The target was a bacterial protein containing an IS200-like transposase domain. Its site was a helical surface where aromatic and aliphatic side chains lay among polar and positively charged ones.

The target sequence, which may be one domain of the protein: MANTYTQIYIQVIFAVQGRQNLIRNDWKDALYKYITGIVKGQNQKLYIVNGIPNHIYILLSLRPAIALSDLVRNIKANSSKFINKRDWIRGKFQWQEGFGAFSPIVFLLR

The starting binder, a nanobody of 119 residues: QVQLVETGGGLVQPGGSLRLSCAASGFDFEYYVMGWARQVPGKGLEWVSRIYFDGSAKYQDSVKGRFTISRDNAKSTVYLQMNSLKPEDTAVYYCAKANIVRLAKYDLWGQGTQVTVSS

All structures and binding outcomes here were computed, and none was measured in an experiment. Residues are numbered sequentially along each chain, without an antibody numbering scheme. The site drew on two stretches of the target, A30 to Q42 and N74 to R86. Each mutant was compared with the parent sequence, meaning the best design up to that point.

The first substitution was I100V, in the binder's CDR3 loop. The starting design could not be placed reliably on the target, so what I100 touched was unknown. Once I100V was introduced, the nanobody became a weaker binder in the prediction, and isoleucine stayed. Valine is one carbon smaller, but the mutant's placement was also uncertain, so no contact explained the decline.

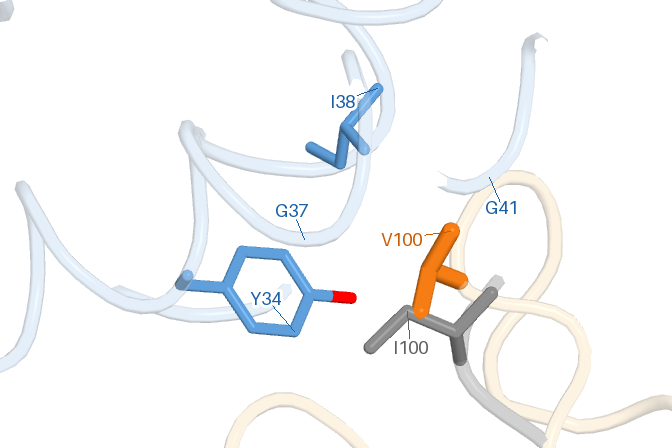
I100V with target Y34, G37, I38 and G41, showing the old side chain in gray, the new one in orange and target residues in blue. These views use one predicted model apiece and draw its polar contacts as dashes; only those that persist from model to model count as bonds in the text.

The next mutant combined Y31Q in CDR1 with F53Y in CDR2, where the original contacts were likewise unknown. With this pair on the binder, predicted binding went down, and neither was kept. No dependable pose emerged, and the effect of removing one aromatic ring could not be separated from that of adding a hydroxyl to another.

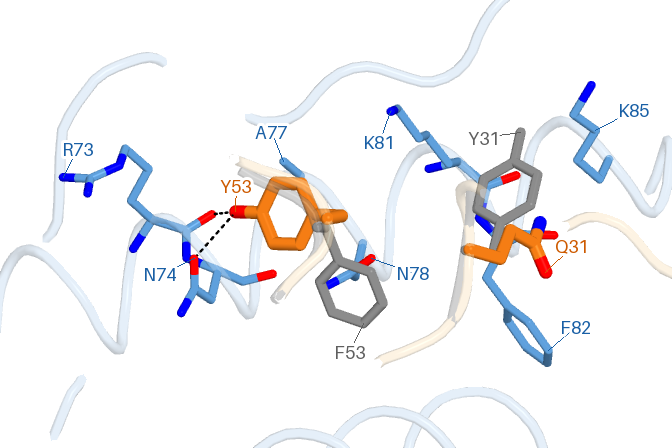
Y31Q and F53Y, with the old binder laid onto the new pose, beside target residues including N74, N78, K81 and F82.

I100L returned to CDR3, still without known contacts to go on. Predicted binding deteriorated relative to the parent sequence, and the pose remained unresolved. Leucine matches isoleucine in size but branches farther from the backbone, which suggested that shape mattered here as well as hydrophobicity.

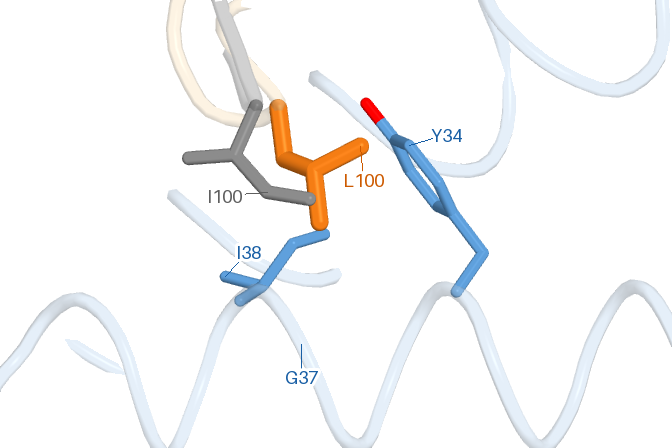
I100L with target Y34, G37 and I38.

A104D put an acid in place of a CDR3 alanine whose neighbours on the target were undefined. Once it was introduced, the nanobody became a tighter predicted binder, and A104D was carried forward. The complex could now be modelled with confidence, with D104 just grazing target K85. Attraction to this positively charged area may have helped, although so light a contact hardly explained the gain.

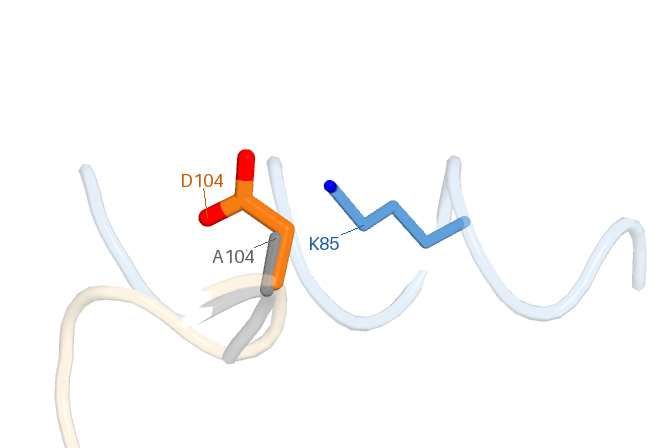
A104D with target K85.

Y52Q replaced a CDR2 tyrosine that rested against target F82 and R86. With Y52Q on the binder, predicted binding fell far below that of the parent sequence. The mutant had no reliable pose. Flexible, neutral glutamine probably gave up the ring's packing and supplied nothing in return.

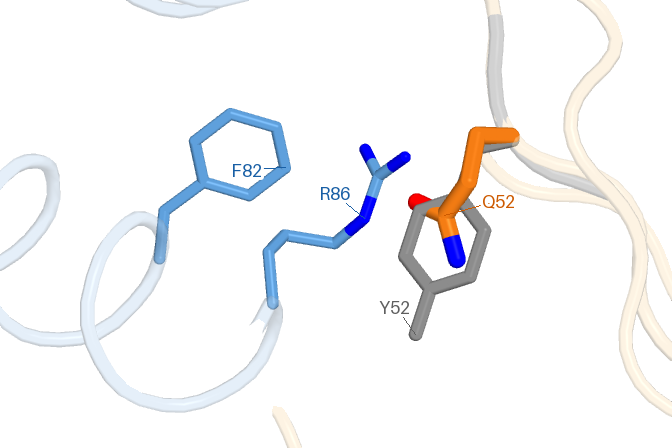
Y52Q, laid onto the earlier design's pose, with target F82 and R86.

Y31F removed the hydroxyl from a CDR1 tyrosine lying along target K33, T36, G37 and K40. Modelled binding deteriorated sharply, and the binder's placement became uncertain. The hydroxyl may have suited these largely polar surroundings, but no hydrogen bond had been identified for it, so the contacts left the size of the loss unexplained.

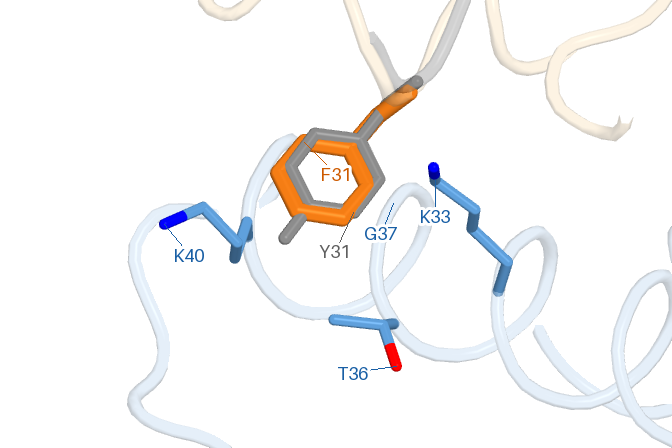
Y31F with target K33, T36, G37 and K40.

F53I changed a CDR2 phenylalanine nestled against target K33, Y34 and F82. Once it was introduced, the nanobody was predicted to be a much weaker binder and lacked a trustworthy pose. A flat ring can lie against aromatic neighbours and the hydrocarbon stem of a lysine, a fit that branched isoleucine probably could not reproduce.

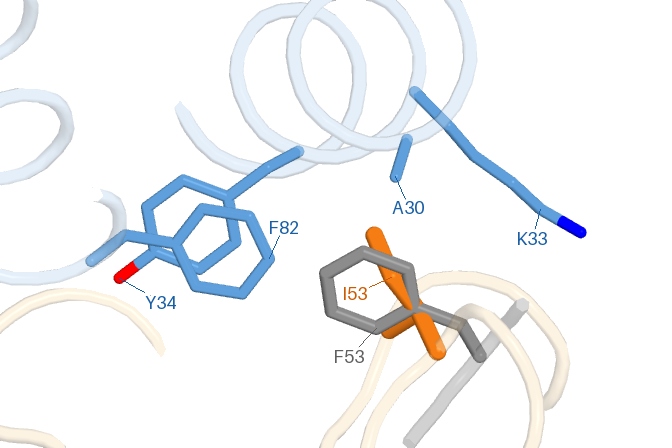
F53I with target A30, K33, Y34 and F82.

F53N exchanged the same ring, with the same neighbours, for a small amide. With F53N on the binder, computed binding dropped steeply, and no pose could be trusted. Asparagine offers neither the area nor the hydrophobicity of phenylalanine, and this patch seemed to favor both.

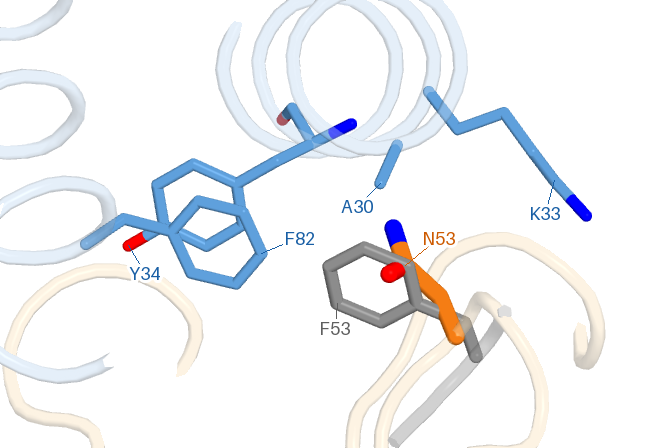
F53N with target A30, K33, Y34 and F82.

D54E lengthened a CDR2 acid that touched target A30 and formed a salt bridge with target R86. Predicted binding improved, and the substitution joined A104D in the parent sequence. E54 kept both interactions, while binder F53 gained contact with target A30. The extra methylene may have let the loop settle better while preserving the charge pair.

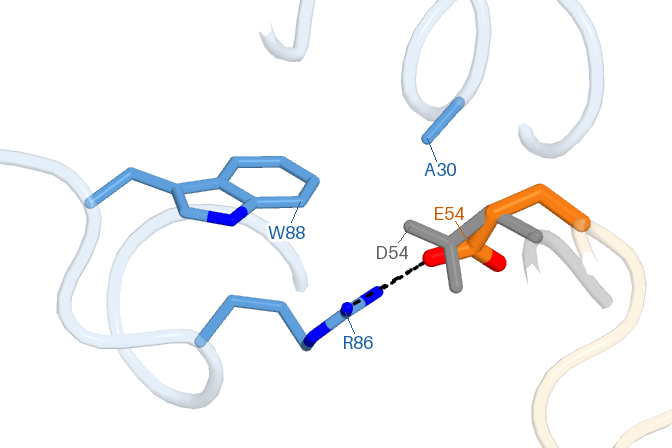
D54E with target A30, R86 and W88.

I100F enlarged the CDR3 isoleucine, which in this parent sequence sat against target Y34 and I38 and made a backbone hydrogen bond to Y34. Once it was introduced, the nanobody became a far weaker binder in the model and could no longer be placed reliably. The ring was probably too bulky. Together with the valine and leucine results, this suggested a space closely matched to isoleucine.

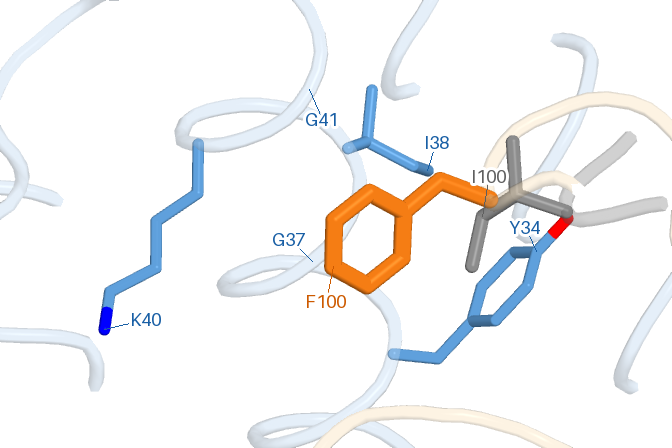
I100F with target Y34, G37, I38, K40 and G41.

Y52E put an acid in place of the CDR2 tyrosine, which now leaned on target R86 alone. With Y52E on the binder, predicted binding went down by a wide margin. There was no dependable pose to interpret. A nearby arginine was apparently not enough, perhaps because glutamate could not align with it well enough to repay the lost packing.

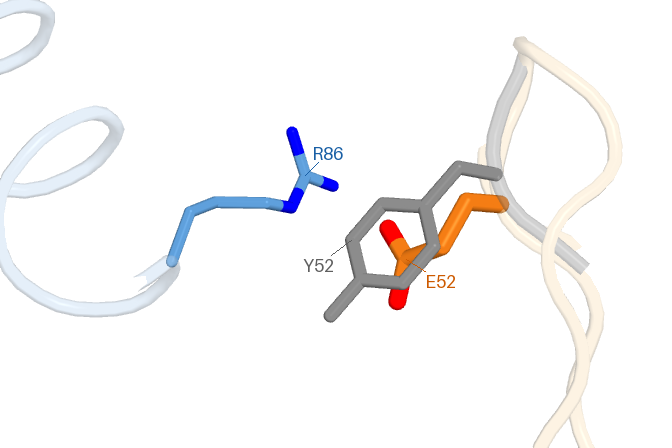
Y52E with target R86.

Y52L substituted an aliphatic side chain for that tyrosine beside target R86. Computed binding deteriorated greatly versus the parent sequence, and the pose was again uncertain. Hydrophobicity alone did not appear to replace what tyrosine provided.

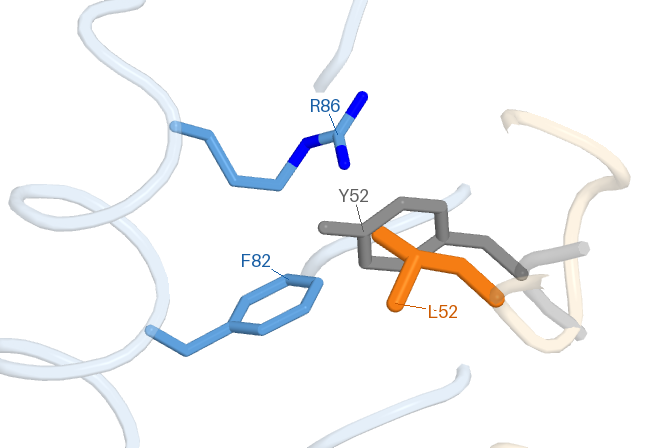
Y52L with target F82 and R86.

E30D shortened a CDR1 glutamate that lay against target K33 and formed a salt bridge with it. Once it was introduced, the nanobody was predicted to bind neither more tightly nor more weakly, and E30 stayed. D30 only brushed K33, and binder R50 came near the like charge of target K85. The unchanged outcome suggested that this salt bridge contributed little, as is common for charge pairs exposed to water.

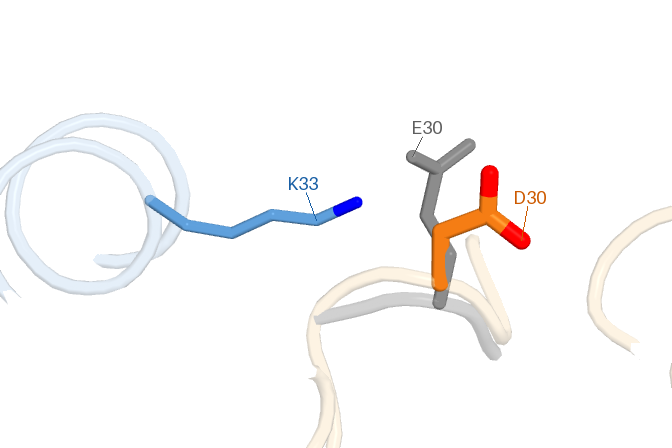
E30D with target K33.

L103I altered the branching of a CDR3 leucine in contact with target Y34 and F82. With L103I on the binder, predicted binding was essentially flat, and leucine was retained. I103 still met F82, but neither it nor binder I100 packed against Y34 any longer. The remaining hydrophobic contact may have been sufficient.

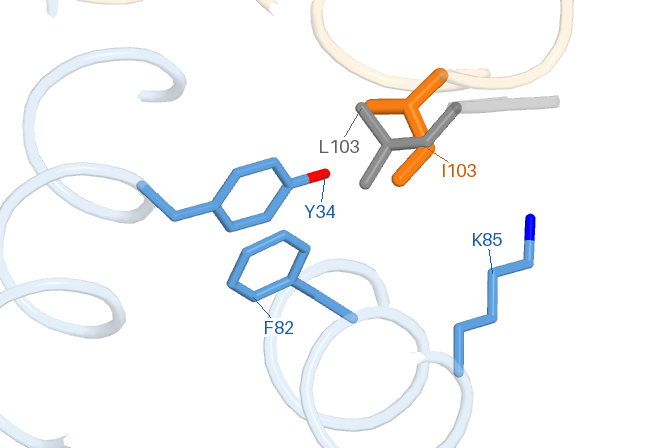
L103I with target Y34, F82 and K85.

V101Y placed a large aromatic residue where a CDR3 valine touched target N78. Modelled binding improved over the parent sequence, and V101Y was carried forward. Y101 kept the N78 contact, reached target I38 and formed a hydrogen bond with target Q42. Tyrosine probably helped by spanning a gap that valine could not, offering a ring for packing and a polar tip.

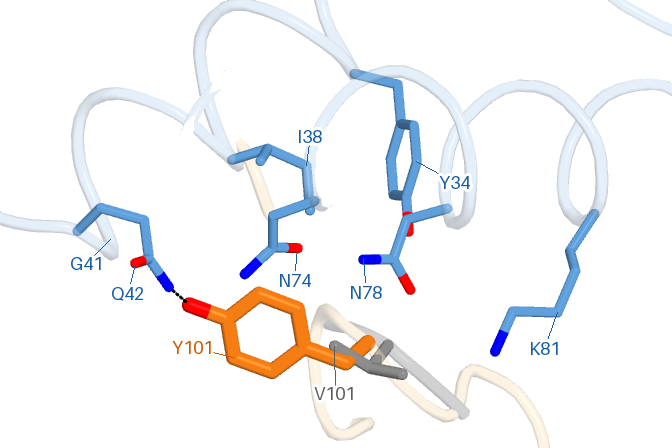
V101Y with target residues including I38, Q42 and N78.

E30Q removed the charge from the CDR1 glutamate paired with target K33. Once it was introduced, the nanobody was expected to bind about as well as before, and the parent sequence was unchanged. Q30 still lay against K33, with a hydrogen bond replacing the salt bridge. As with E30D, that charge pair seemed dispensable.

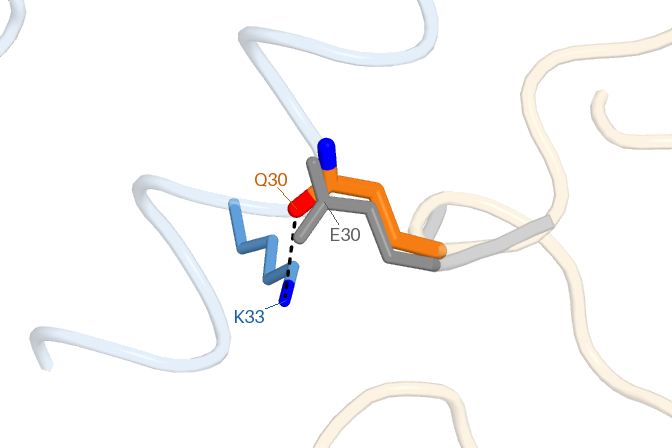
E30Q with target K33.

V33D and Y52D came together. Binder V33, in CDR1, had no persistent target contact, while Y52, in CDR2, rested on target R86. With both on the binder, predicted binding went up, and both were kept. D52 formed a salt bridge with R86, whereas D33 made no lasting contact with the target. Binder E30 traded its packing against target K33 for a backbone hydrogen bond, binder L103 gained contact with target K85, and binder S56 lost a hydrogen bond to R86.

The shorter aspartate may have positioned its charge at 52 better than glutamate had. However, V33D and the previously added V101Y also distinguished this mutant from Y52E, and neither new substitution was tested alone, so the gain belonged to the pair.

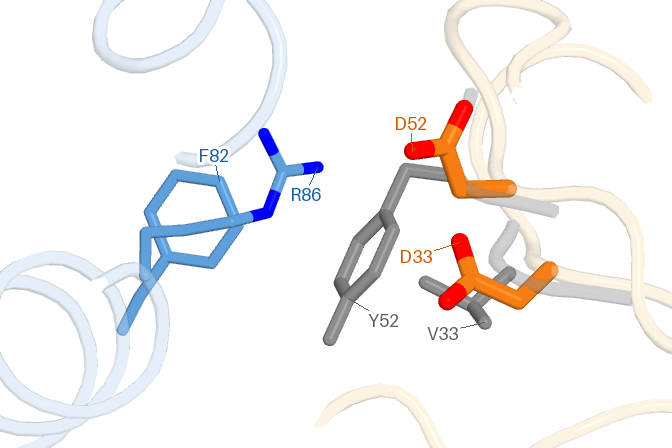
Y52D and V33D with target F82 and R86.

F53I was then made in this newer parent sequence, where the CDR2 ring contacted target A30, K33, Y34 and F82. Predicted binding deteriorated severely, and phenylalanine stayed. I53 touched only K33, through packing and a backbone hydrogen bond. Binder D28 also lost its packing against target K40, and binder E30 its backbone hydrogen bond to K33. The ring probably bridged the two stretches of the site and helped hold CDR1 in place.

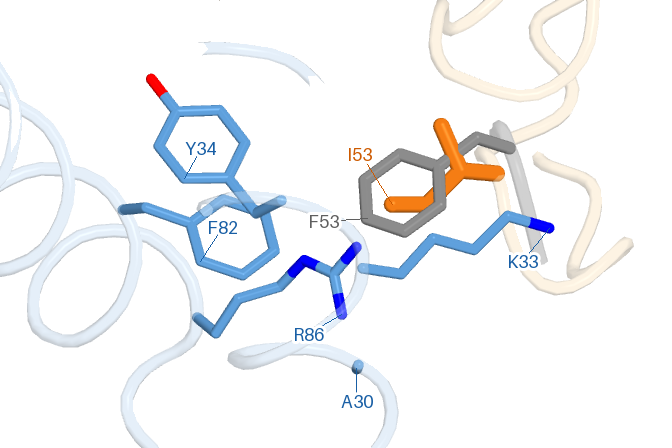
F53I with target A30, K33, Y34, F82 and R86.

The best design overall carried V33D, Y52D, D54E, V101Y and A104D. It ranked far above the start in predicted binding, and its interface was modelled with confidence.

Its sequence: QVQLVETGGGLVQPGGSLRLSCAASGFDFEYYDMGWARQVPGKGLEWVSRIDFEGSAKYQDSVKGRFTISRDNAKSTVYLQMNSLKPEDTAVYYCAKANIYRLDKYDLWGQGTQVTVSS

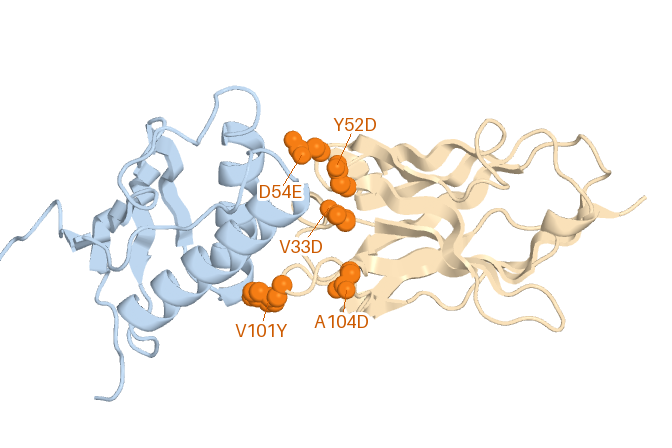
The whole final complex, with the target in pale blue, the binder in pale orange and side chains that differ from the start as orange spheres.

Against this target, the predictions favored closely fitted aromatic and hydrophobic side chains from all three binder loops. These were phenylalanine at 53 against target A30, K33, Y34 and F82, tyrosine at 31 along target K33, T36, G37 and K40, and isoleucine at 100 against target Y34, G37 and I38. Tyrosine at 101 extended the interface to target Q42, while either leucine or isoleucine served at 103, beside target F82.

Around that core, the predictions favored acids facing the target's positive charges: glutamate at 54 near R86, aspartate at 104, and aspartate at 52, also near R86, when accompanied by V33D. Binder D28 paired with target K40 but was never varied, and position 30 tolerated a shorter acid or a neutral amide. The changes to avoid, on these predictions, were removing the ring at 53 or the hydroxyl at 31, putting valine, leucine or phenylalanine at 100, and putting glutamine, glutamate or leucine at 52.